Q: What are the starting sequences?

A: The target is the transcription antitermination factor NusB from Metamycoplasmataceae: MSSGIENYSIRRLMRTMVVMVVYEYELLSENIVANKIFQDDKFNDLFDYKKIRIKNKNQFLNEQLQIILTIEKNYDTFKKMIIKHIRNDWSWSRLDPLIRSMLLCASVELWKLDIGIVTNEYVEIAKDFIPDNESYKFINIIIEKIGKEYHEFKQKRNQTN

The starting design is a 63-residue minibinder: MLKRITRNPLDALDQKGPGPGAEEYLRLRRAALEVMERIDDSDDPIADLATLARLFRKLERVR

Predicted complex (target, then binder):
């Protein structure tokens, strides 16, 4: 990453890589089987990018693996959460598979990261990947709604003081 | 590494077959492969991934 107008963020690249992995499964309409990915050693190759020197390679690998594992384990839950916030005349299968991938990945990250961080990261990925003026706004809205539900759930469980 | 990640969606598209628009599919597929061949050495890998994503969406729609 030695040229261009702005240096890319390594975290943004790592997120984009996970989005592409999930995108494959959404294109196939097949269930993610994370154990087969890890047993095939293909995921370790995801971080063997020759131009990137990653100090915390194992940490990034673990974070990426956790996103994929969480989607595999909770796919229907995330799908239902996302559908809850889209228009009634839209269905999961009519959403662009790439948008589905971004929303699935973002839904996982909202468990651990602030809504603002997740929104910014995935909106910027969407702007890069989908050259229209509507898709990133849609993604923004859905991520914020899911994040607010997580926040409300956490507040109800921690009603002290 | 990036070449392998970007190849997986292309392989998924290929499994469904090219359909009646095979000539346009093959043209778009060739364009995607050209980006994939250089992506591990890219100076701006996020931009190249975005280019591939746009090509993959066109491939999906042409099929």
């Amino acid at each position: 990453m030695s040229s261009g107008i702005e240096n890319y963020s390594i975290r943004r690249l790592m997120r984009t890589m996970v989005v592409m992995v999930v995108y494959e499964y959404e294109l196939l309409s097949e269930n993610i089987v994370a154990n087969k990915i890890f047993q095939d050693d293909k995921f370790n190759d995801l971080f063997d990018y020759k131009k990137i020197r990653i100090k915390n390679k194992n940490q990034f690998l673990n974070e990426q693996l956790q996103i994929i594992l969480t989607i595999e384990k909770n796919y229907d839950t995330f799908k239902k959460m996302i559908i809850k916030h889209i228009r009634n005349d839209w269905s999961w299968s009519r959403l662009d598979p790439l948008i589905r991938s971004m929303l699935l990945c973002a839904s996982v990250e909202l468990w651990k990261l602030d809504i603002g961080i997740v929104t910014n990261e995935y909106v910027e990925i969407a702007k890069d990947f989908i050259p229209d003026n509507e898709s990133y706004k849609f993604i923004n809205i859905i991520i914020e709604k899911i994040g607010k539900e997580y926040h409300e759930f956490k507040q109800k469980r921690n009603q002290t003081n | 590494m990036l070449k392998r990640i970007t190849r997986n969606p292309l392989d998924a598209l290929d499994q469904k077959g090219p359909g009646p628009g095979a000539e346009e599919y093959l043209r778009l597929r060739r364009a995607a492969l050209e980006v994939m061949e250089r992506i591990d050495d890219s100076d701006d890998p996020i931009a190249d991934l975005a280019t591939l994503a746009r090509l993959f969406r066109k491939l999906e729609r042409v099929r």

Q: Where does it sit?

A: The binder's first and third helices cover a largely helical site, including the target's nonpolar Leu13, Met17, Met20, Leu27 and Phe129 and acidic Glu24, Asp45, Asp96 and Asp128. A binder loop meets target Tyr49 and Lys51. All structures and binding outcomes here are computed predictions, not measurements. Each step is compared with the baseline, the best design so far.

Q: What does R4Y/A50P do?

A: Binder Arg4 forms a salt bridge with target Asp45, and binder Ala50 rests against target Asp128 and Phe129. The pair is expected to hurt badly, leaving no reliable placement for the binder. Proline probably disrupts the third helix, though neither substitution is isolated.

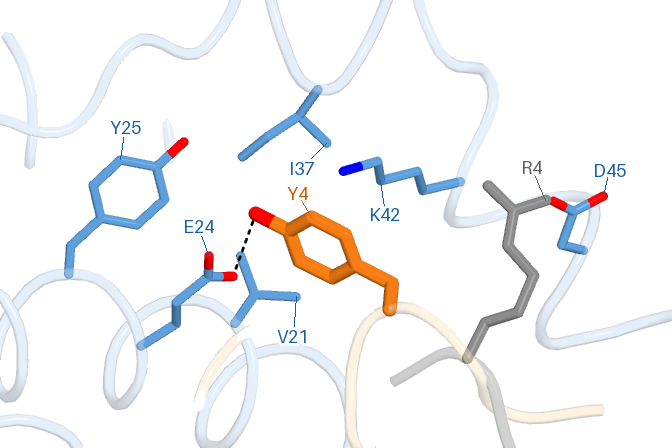
R4Y near target Lys42 and Asp45, with the old side chain gray, the new one orange and target residues blue. The close-ups each come from a single predicted structure, whose polar contacts are dashed; a bond that most other predictions lack is treated as absent in the text.

Q: And A12G/S42L?

A: Binder Ala12 touches target Leu28, while the backbone of binder Ser42 hydrogen-bonds to target Tyr49. This step is expected to hurt, and the complex becomes uncertain. Glycine may loosen the first helix, or leucine may disturb the loop.

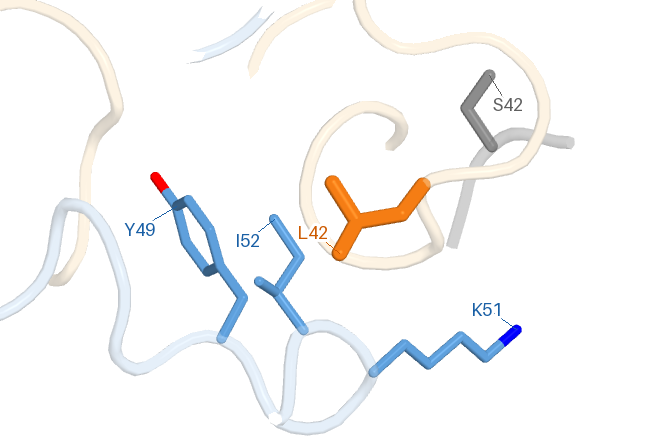
S42L beside target Tyr49, Lys51 and Ile52.

Q: What about I46V?

A: Ile46, in the binder's third helix, lies against target Tyr8, Arg12 and Leu13. Shortening it is expected to hurt. Valine's contacts cannot be assigned, but it plausibly fills this patch less completely.

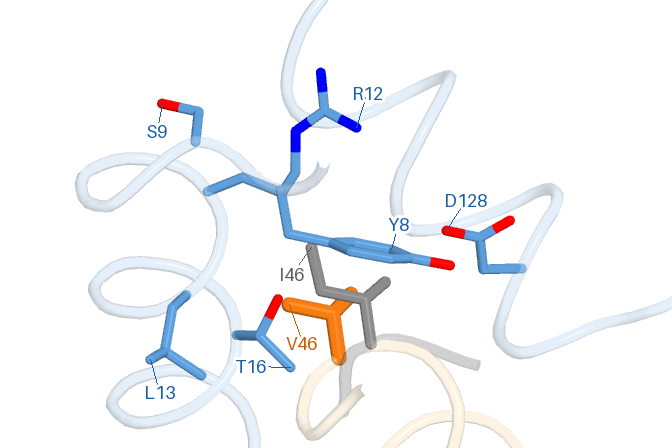
I46V among target Tyr8, Arg12 and Leu13.

Q: How does P9Y/K16F fare?

A: In the binder's first helix, Pro9 touches target Tyr23 and Lys16 hydrogen-bonds to the backbone of target Leu27. These substitutions are expected to hurt greatly. No dependable arrangement emerges; tyrosine may crowd the interface, and phenylalanine cannot supply lysine's hydrogen bond.

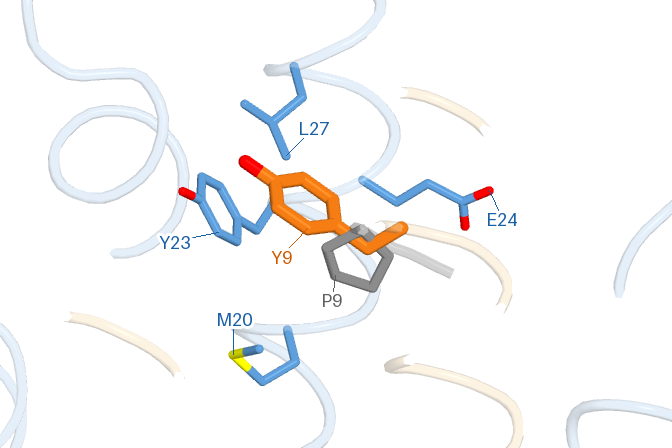
P9Y laid onto the earlier design's pose, near target Met20, Tyr23 and Glu24.

Q: And A12F alone?

A: It replaces the binder's methyl group next to target Leu28, and is expected to hurt. The binder's position is unclear, perhaps because the ring needs more room than the neighboring helices allow.

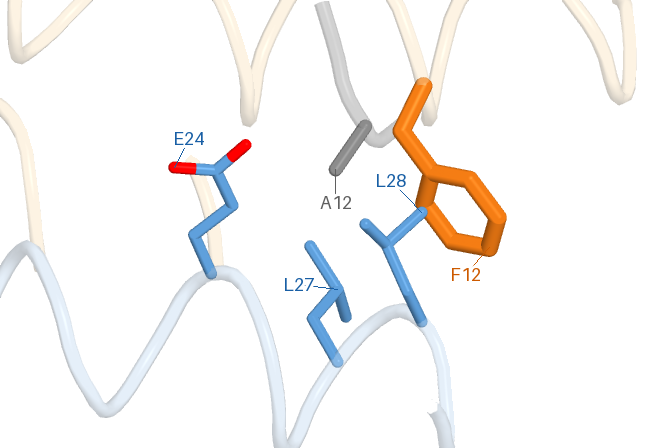
A12F beside target Glu24, Leu27 and Leu28.

Q: What happens with R57E?

A: Binder Arg57 pairs with target Asp96 and lies along target Leu98 and Ile130. Reversing its charge is expected to hurt severely. There is no trustworthy complex to inspect, but repulsion from Asp96 is a likely cause.

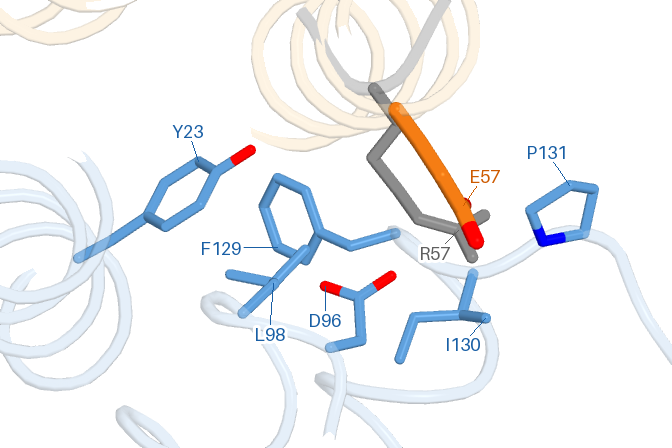
R57E near target Asp96, Leu98 and Ile130.

Q: What about N8R/L26A?

A: Binder Asn8 hydrogen-bonds to target Glu24; Leu26, in the binder's second helix, has no lasting target contact. The combination is expected to help and becomes the baseline. Arg8 forms salt bridges with the target's Glu24 and Asp41 and a hydrogen bond with its Tyr25. A long, positive side chain seems to suit this acidic patch, although L26A may contribute.

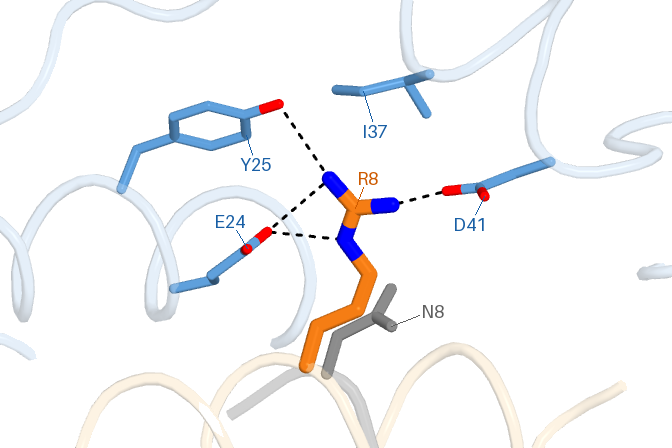
N8R with target Glu24, Tyr25 and Asp41.

Q: How does D43E/P45L compare?

A: Binder Asp43 makes a salt bridge to target Lys51, and binder Pro45 nestles against target Tyr8, Leu13 and Tyr49. Changing both is expected to hurt. Glu43 holds no stable contact, and Leu45 meets target Ile5 and Leu13. Binder Ile46 trades target Arg12 and Leu13 for Asp128, suggesting that the start of the third helix is displaced.

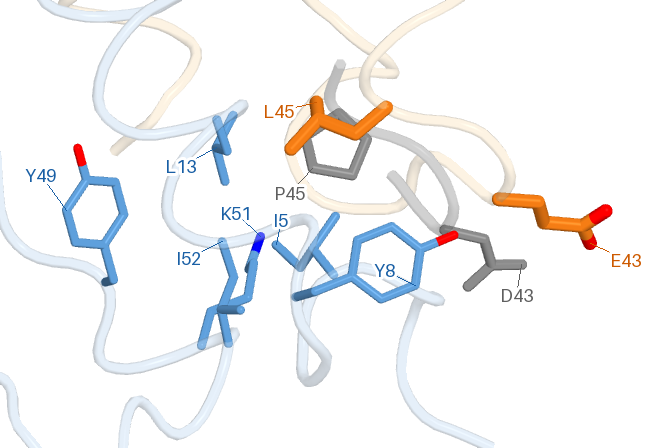
D43E/P45L near target Ile5, Leu13, Tyr49 and Lys51.

Q: And A50E?

A: Binder Ala50 faces target Asp128 and Phe129. Glutamate here is expected to hurt a great deal, and the binder finds no convincing position. A larger, negative side chain probably fits poorly so close to Asp128.

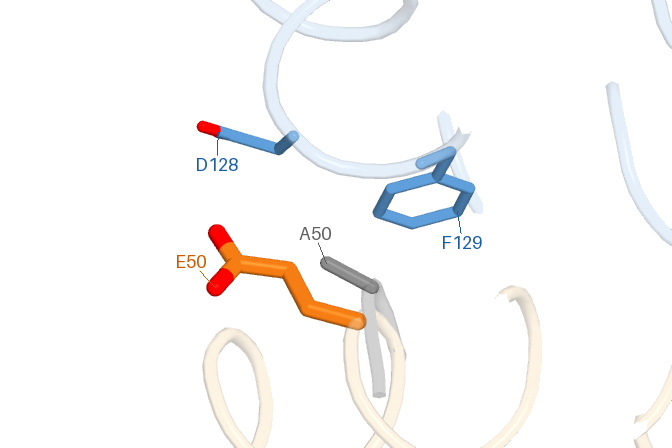
A50E beside target Asp128 and Phe129.

Q: What does P9V/G21D do?

A: Binder Pro9 now touches target Tyr23 and Glu24, while Gly21, in a binder loop, has no regular target partner. This step is expected to help, so both substitutions carry forward. Val9 keeps the Glu24 contact. Binder Met1, Ile5 and Arg8 gain target Val21, Glu24 and Glu30, respectively; binder Leu2 and Ile5 leave target Met17, and Leu2 also leaves target Tyr49. Removing proline may let the first helix settle differently, but its share is not isolated.

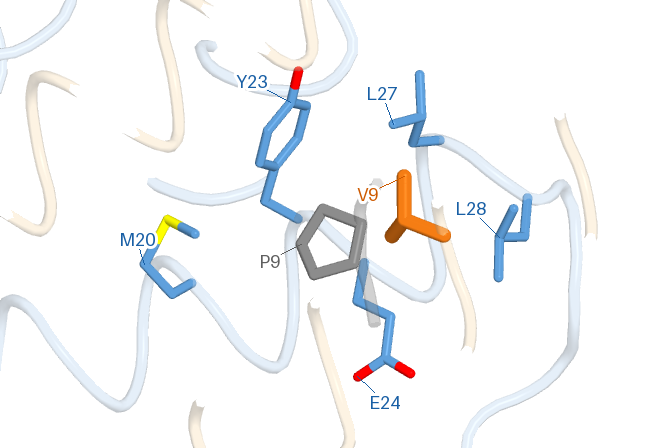
P9V near target Met20, Tyr23 and Glu24.

Q: What about D41N/R57V?

A: Binder Asp41 has a salt bridge to target Lys50 and a backbone hydrogen bond to target Lys51; binder Arg57 pairs with target Asp96. Predicted binding is about unchanged, and the baseline stays. Asn41 only grazes the lysines, while Val57 meets target Leu98 and Pro131. Nonpolar contact may offset the lost charge pairs.

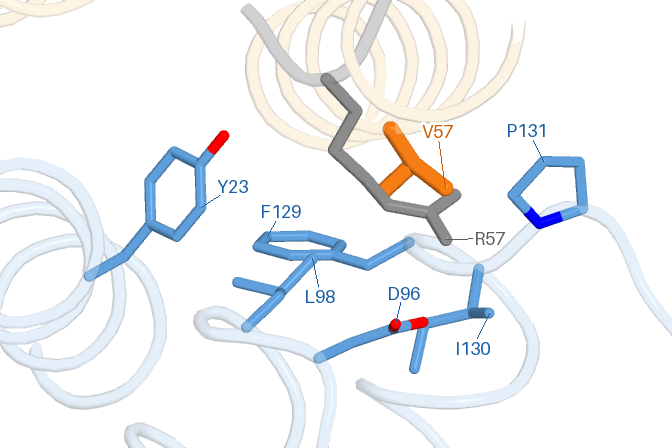
R57V among target Asp96, Leu98 and Pro131.

Q: And P45I/A53R?

A: Binder Pro45 contacts target Leu13, Tyr49 and Ile52, and binder Ala53 sits against target Met20 and Phe129. Together these substitutions are expected to hurt sharply. The resulting geometry is uncertain. Arginine may force bulk and charge into a tight nonpolar space, and proline may suit the helix's start better than isoleucine.

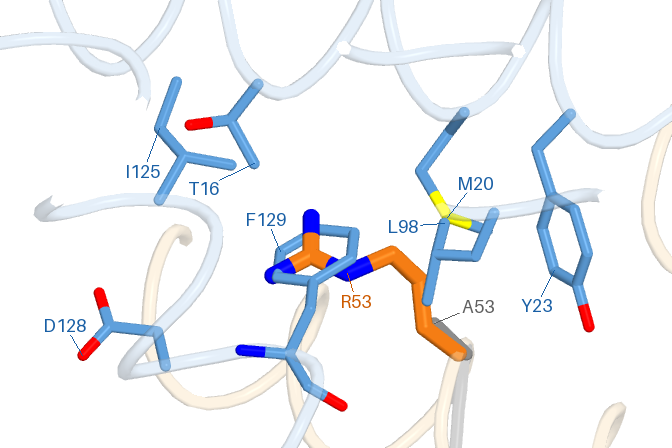
A53R laid onto the earlier design's pose, near target Met20 and Phe129.

Q: How does I5V/L52F fare?

A: Binder Ile5 touches target Val21 and Glu24, and binder Leu52 touches target Met20. The pair is expected to hurt heavily, with no clear bound arrangement. Valine could leave a gap, or phenylalanine could crowd Met20.

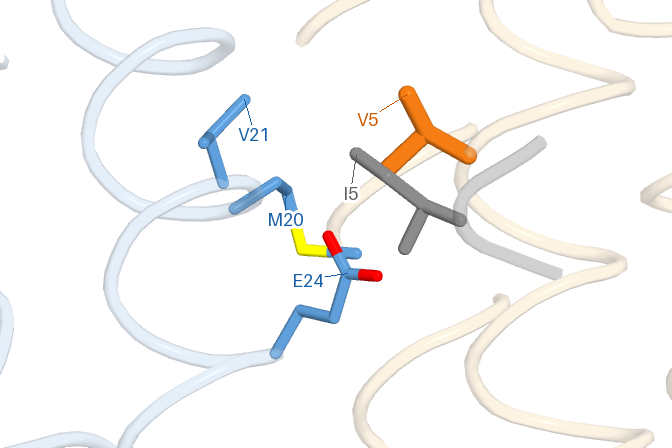
I5V laid onto the earlier design's pose, beside target Met20, Val21 and Glu24.

Q: What happens with A53L?

A: This enlarges the binder alanine facing target Met20 and Phe129, and is expected to hurt badly. Leu53 still touches both, but binder Pro45 loses target Leu13 while the first helix gains contacts. The extra bulk may shift the binder, though the contacts alone do not explain so large a loss.

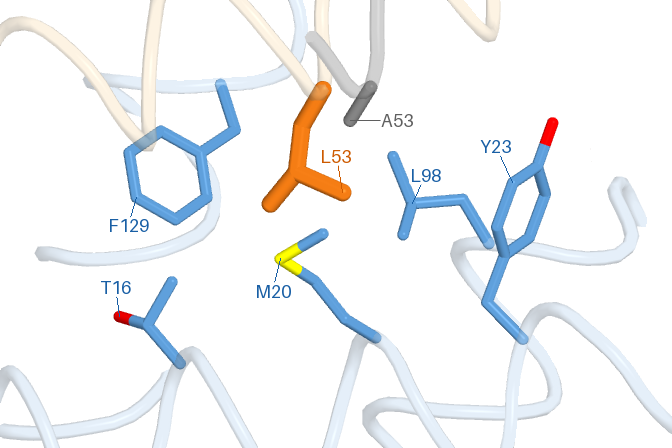
A53L among target Thr16, Met20 and Phe129.

Q: And R57E on this baseline?

A: Binder Arg57 still forms its salt bridge with target Asp96. Again the reversal is expected to hurt greatly. This time Glu57 is modelled close to Asp96, supporting the inference that like charges repel here.

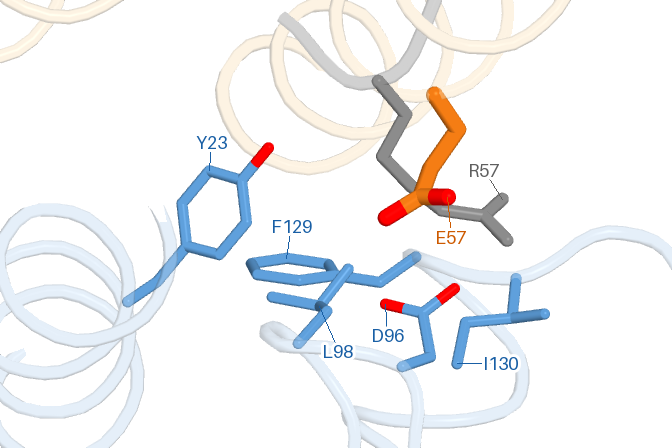
R57E beside target Asp96, Leu98 and Ile130.

Q: What does L59M do?

A: Leu59, in the binder's third helix, has no persistent target contact. The substitution is expected to help and joins the baseline. Met59 has no lasting contact either. Binder Leu2 regains target Met17 and Tyr49, and binder Ile5 regains Met17, while the contacts gained with P9V/G21D disappear. The effect may be indirect; the contacts give no clear explanation.

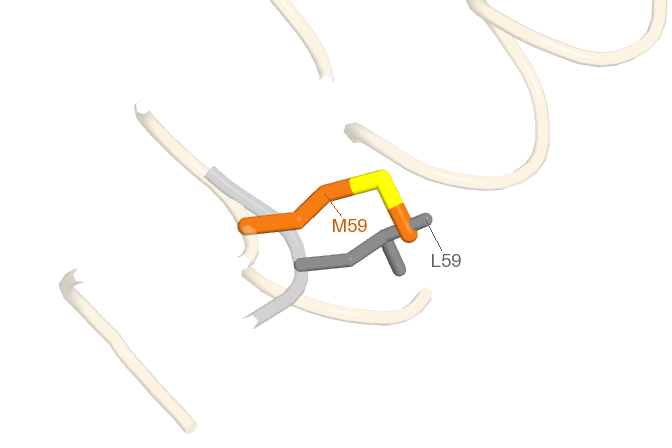
L59M, with no target residue near enough to draw.

Q: What about A12E/R63M?

A: Binder Ala12 lies against target Leu27 and Leu28, and the binder's terminal Arg63 just brushes Leu27. This step is expected to hurt severely. Glu12 keeps Leu28 but approaches target Glu24, and Met63 has no stable partner. Binder Arg61 also loses a salt bridge to target Asp96. Repulsion between the glutamates is plausible, though R63M may share the blame.

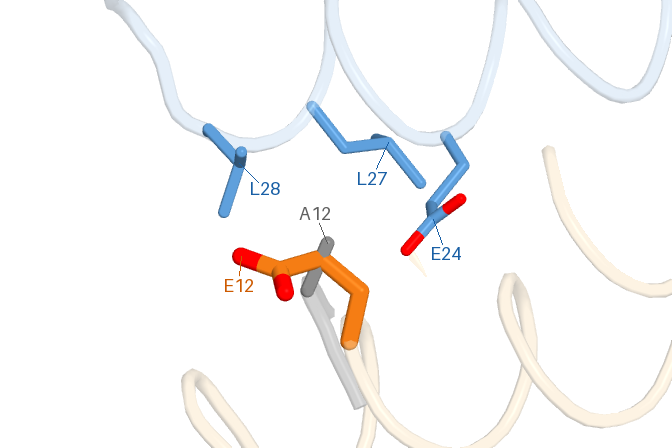
A12E near target Glu24, Leu27 and Leu28.

Q: And R4L?

A: Binder Arg4 pairs with the target's Asp45, hydrogen-bonds to its Lys42 backbone and touches its Leu46. Leucine is expected to make little difference and is not kept. Leu4 loses those contacts, while binder Arg54 gains target Phe129. The salt bridge seems dispensable, which points toward proline in R4Y/A50P without clearing tyrosine.

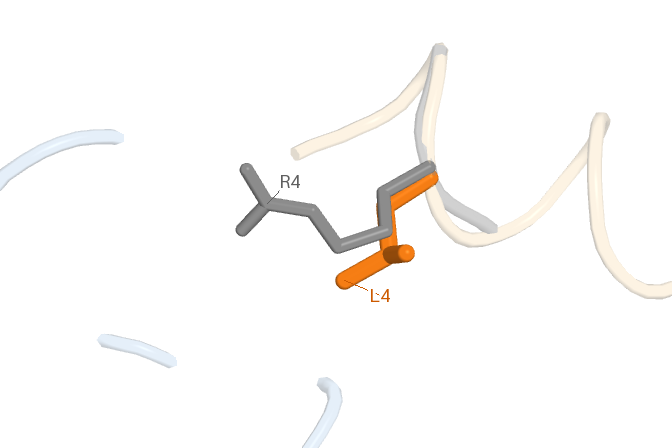
R4L with the old binder laid onto the new pose and no target residue near enough to draw.

Q: Which design comes out best overall?

A: The one carrying N8R/P9V/G21D/L26A/L59M, which is predicted to bind far better than the start, with a confidently modelled interface: MLKRITRRVLDALDQKGPGPDAEEYARLRRAALEVMERIDDSDDPIADLATLARLFRKMERVR

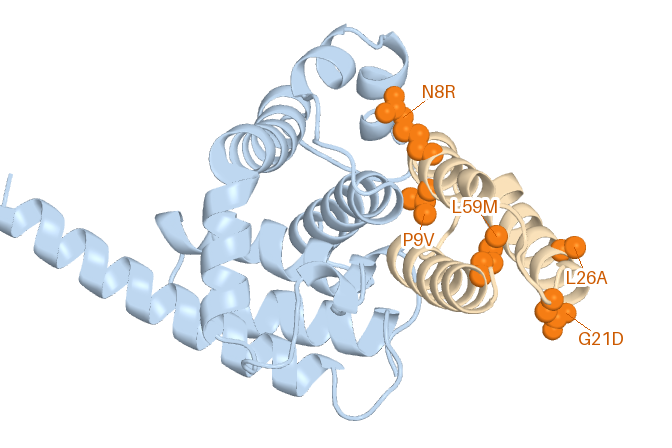
The final complex, with the target pale blue, the binder pale orange and side chains that differ from the start as orange spheres.

Q: What does this target want from a binder?

A: The predictions favor closely fitted nonpolar side chains. Binder Leu2 and Ile5 cover the area around target Met17, binder Pro45 and Ile46 meet target Tyr8 and Leu13, and binder Phe56, never varied, lies against target Met20 and Tyr23. Isoleucine is preferred to valine at binder position 46. Alanine is favored at binder position 12, facing target Leu27 and Leu28, and at positions 50 and 53, facing target Phe129.

Around that core, they favor binder Arg8 and Val9 beside target Glu24, although each arrives with a second substitution, and Met59 away from the interface. They also favor keeping the binder's loop residues Ser42 and Asp43 against target Tyr49 and Lys51, again on evidence from paired substitutions.

Not every salt bridge appears essential: leucine is tolerated at binder position 4, as is valine at 57 alongside D41N. What the predictions disfavor is extra bulk at binder positions 12 and 53, probably proline at 50, and negative charge at 12, 50 or 57, near the target's Glu24, Asp128 and Asp96, respectively.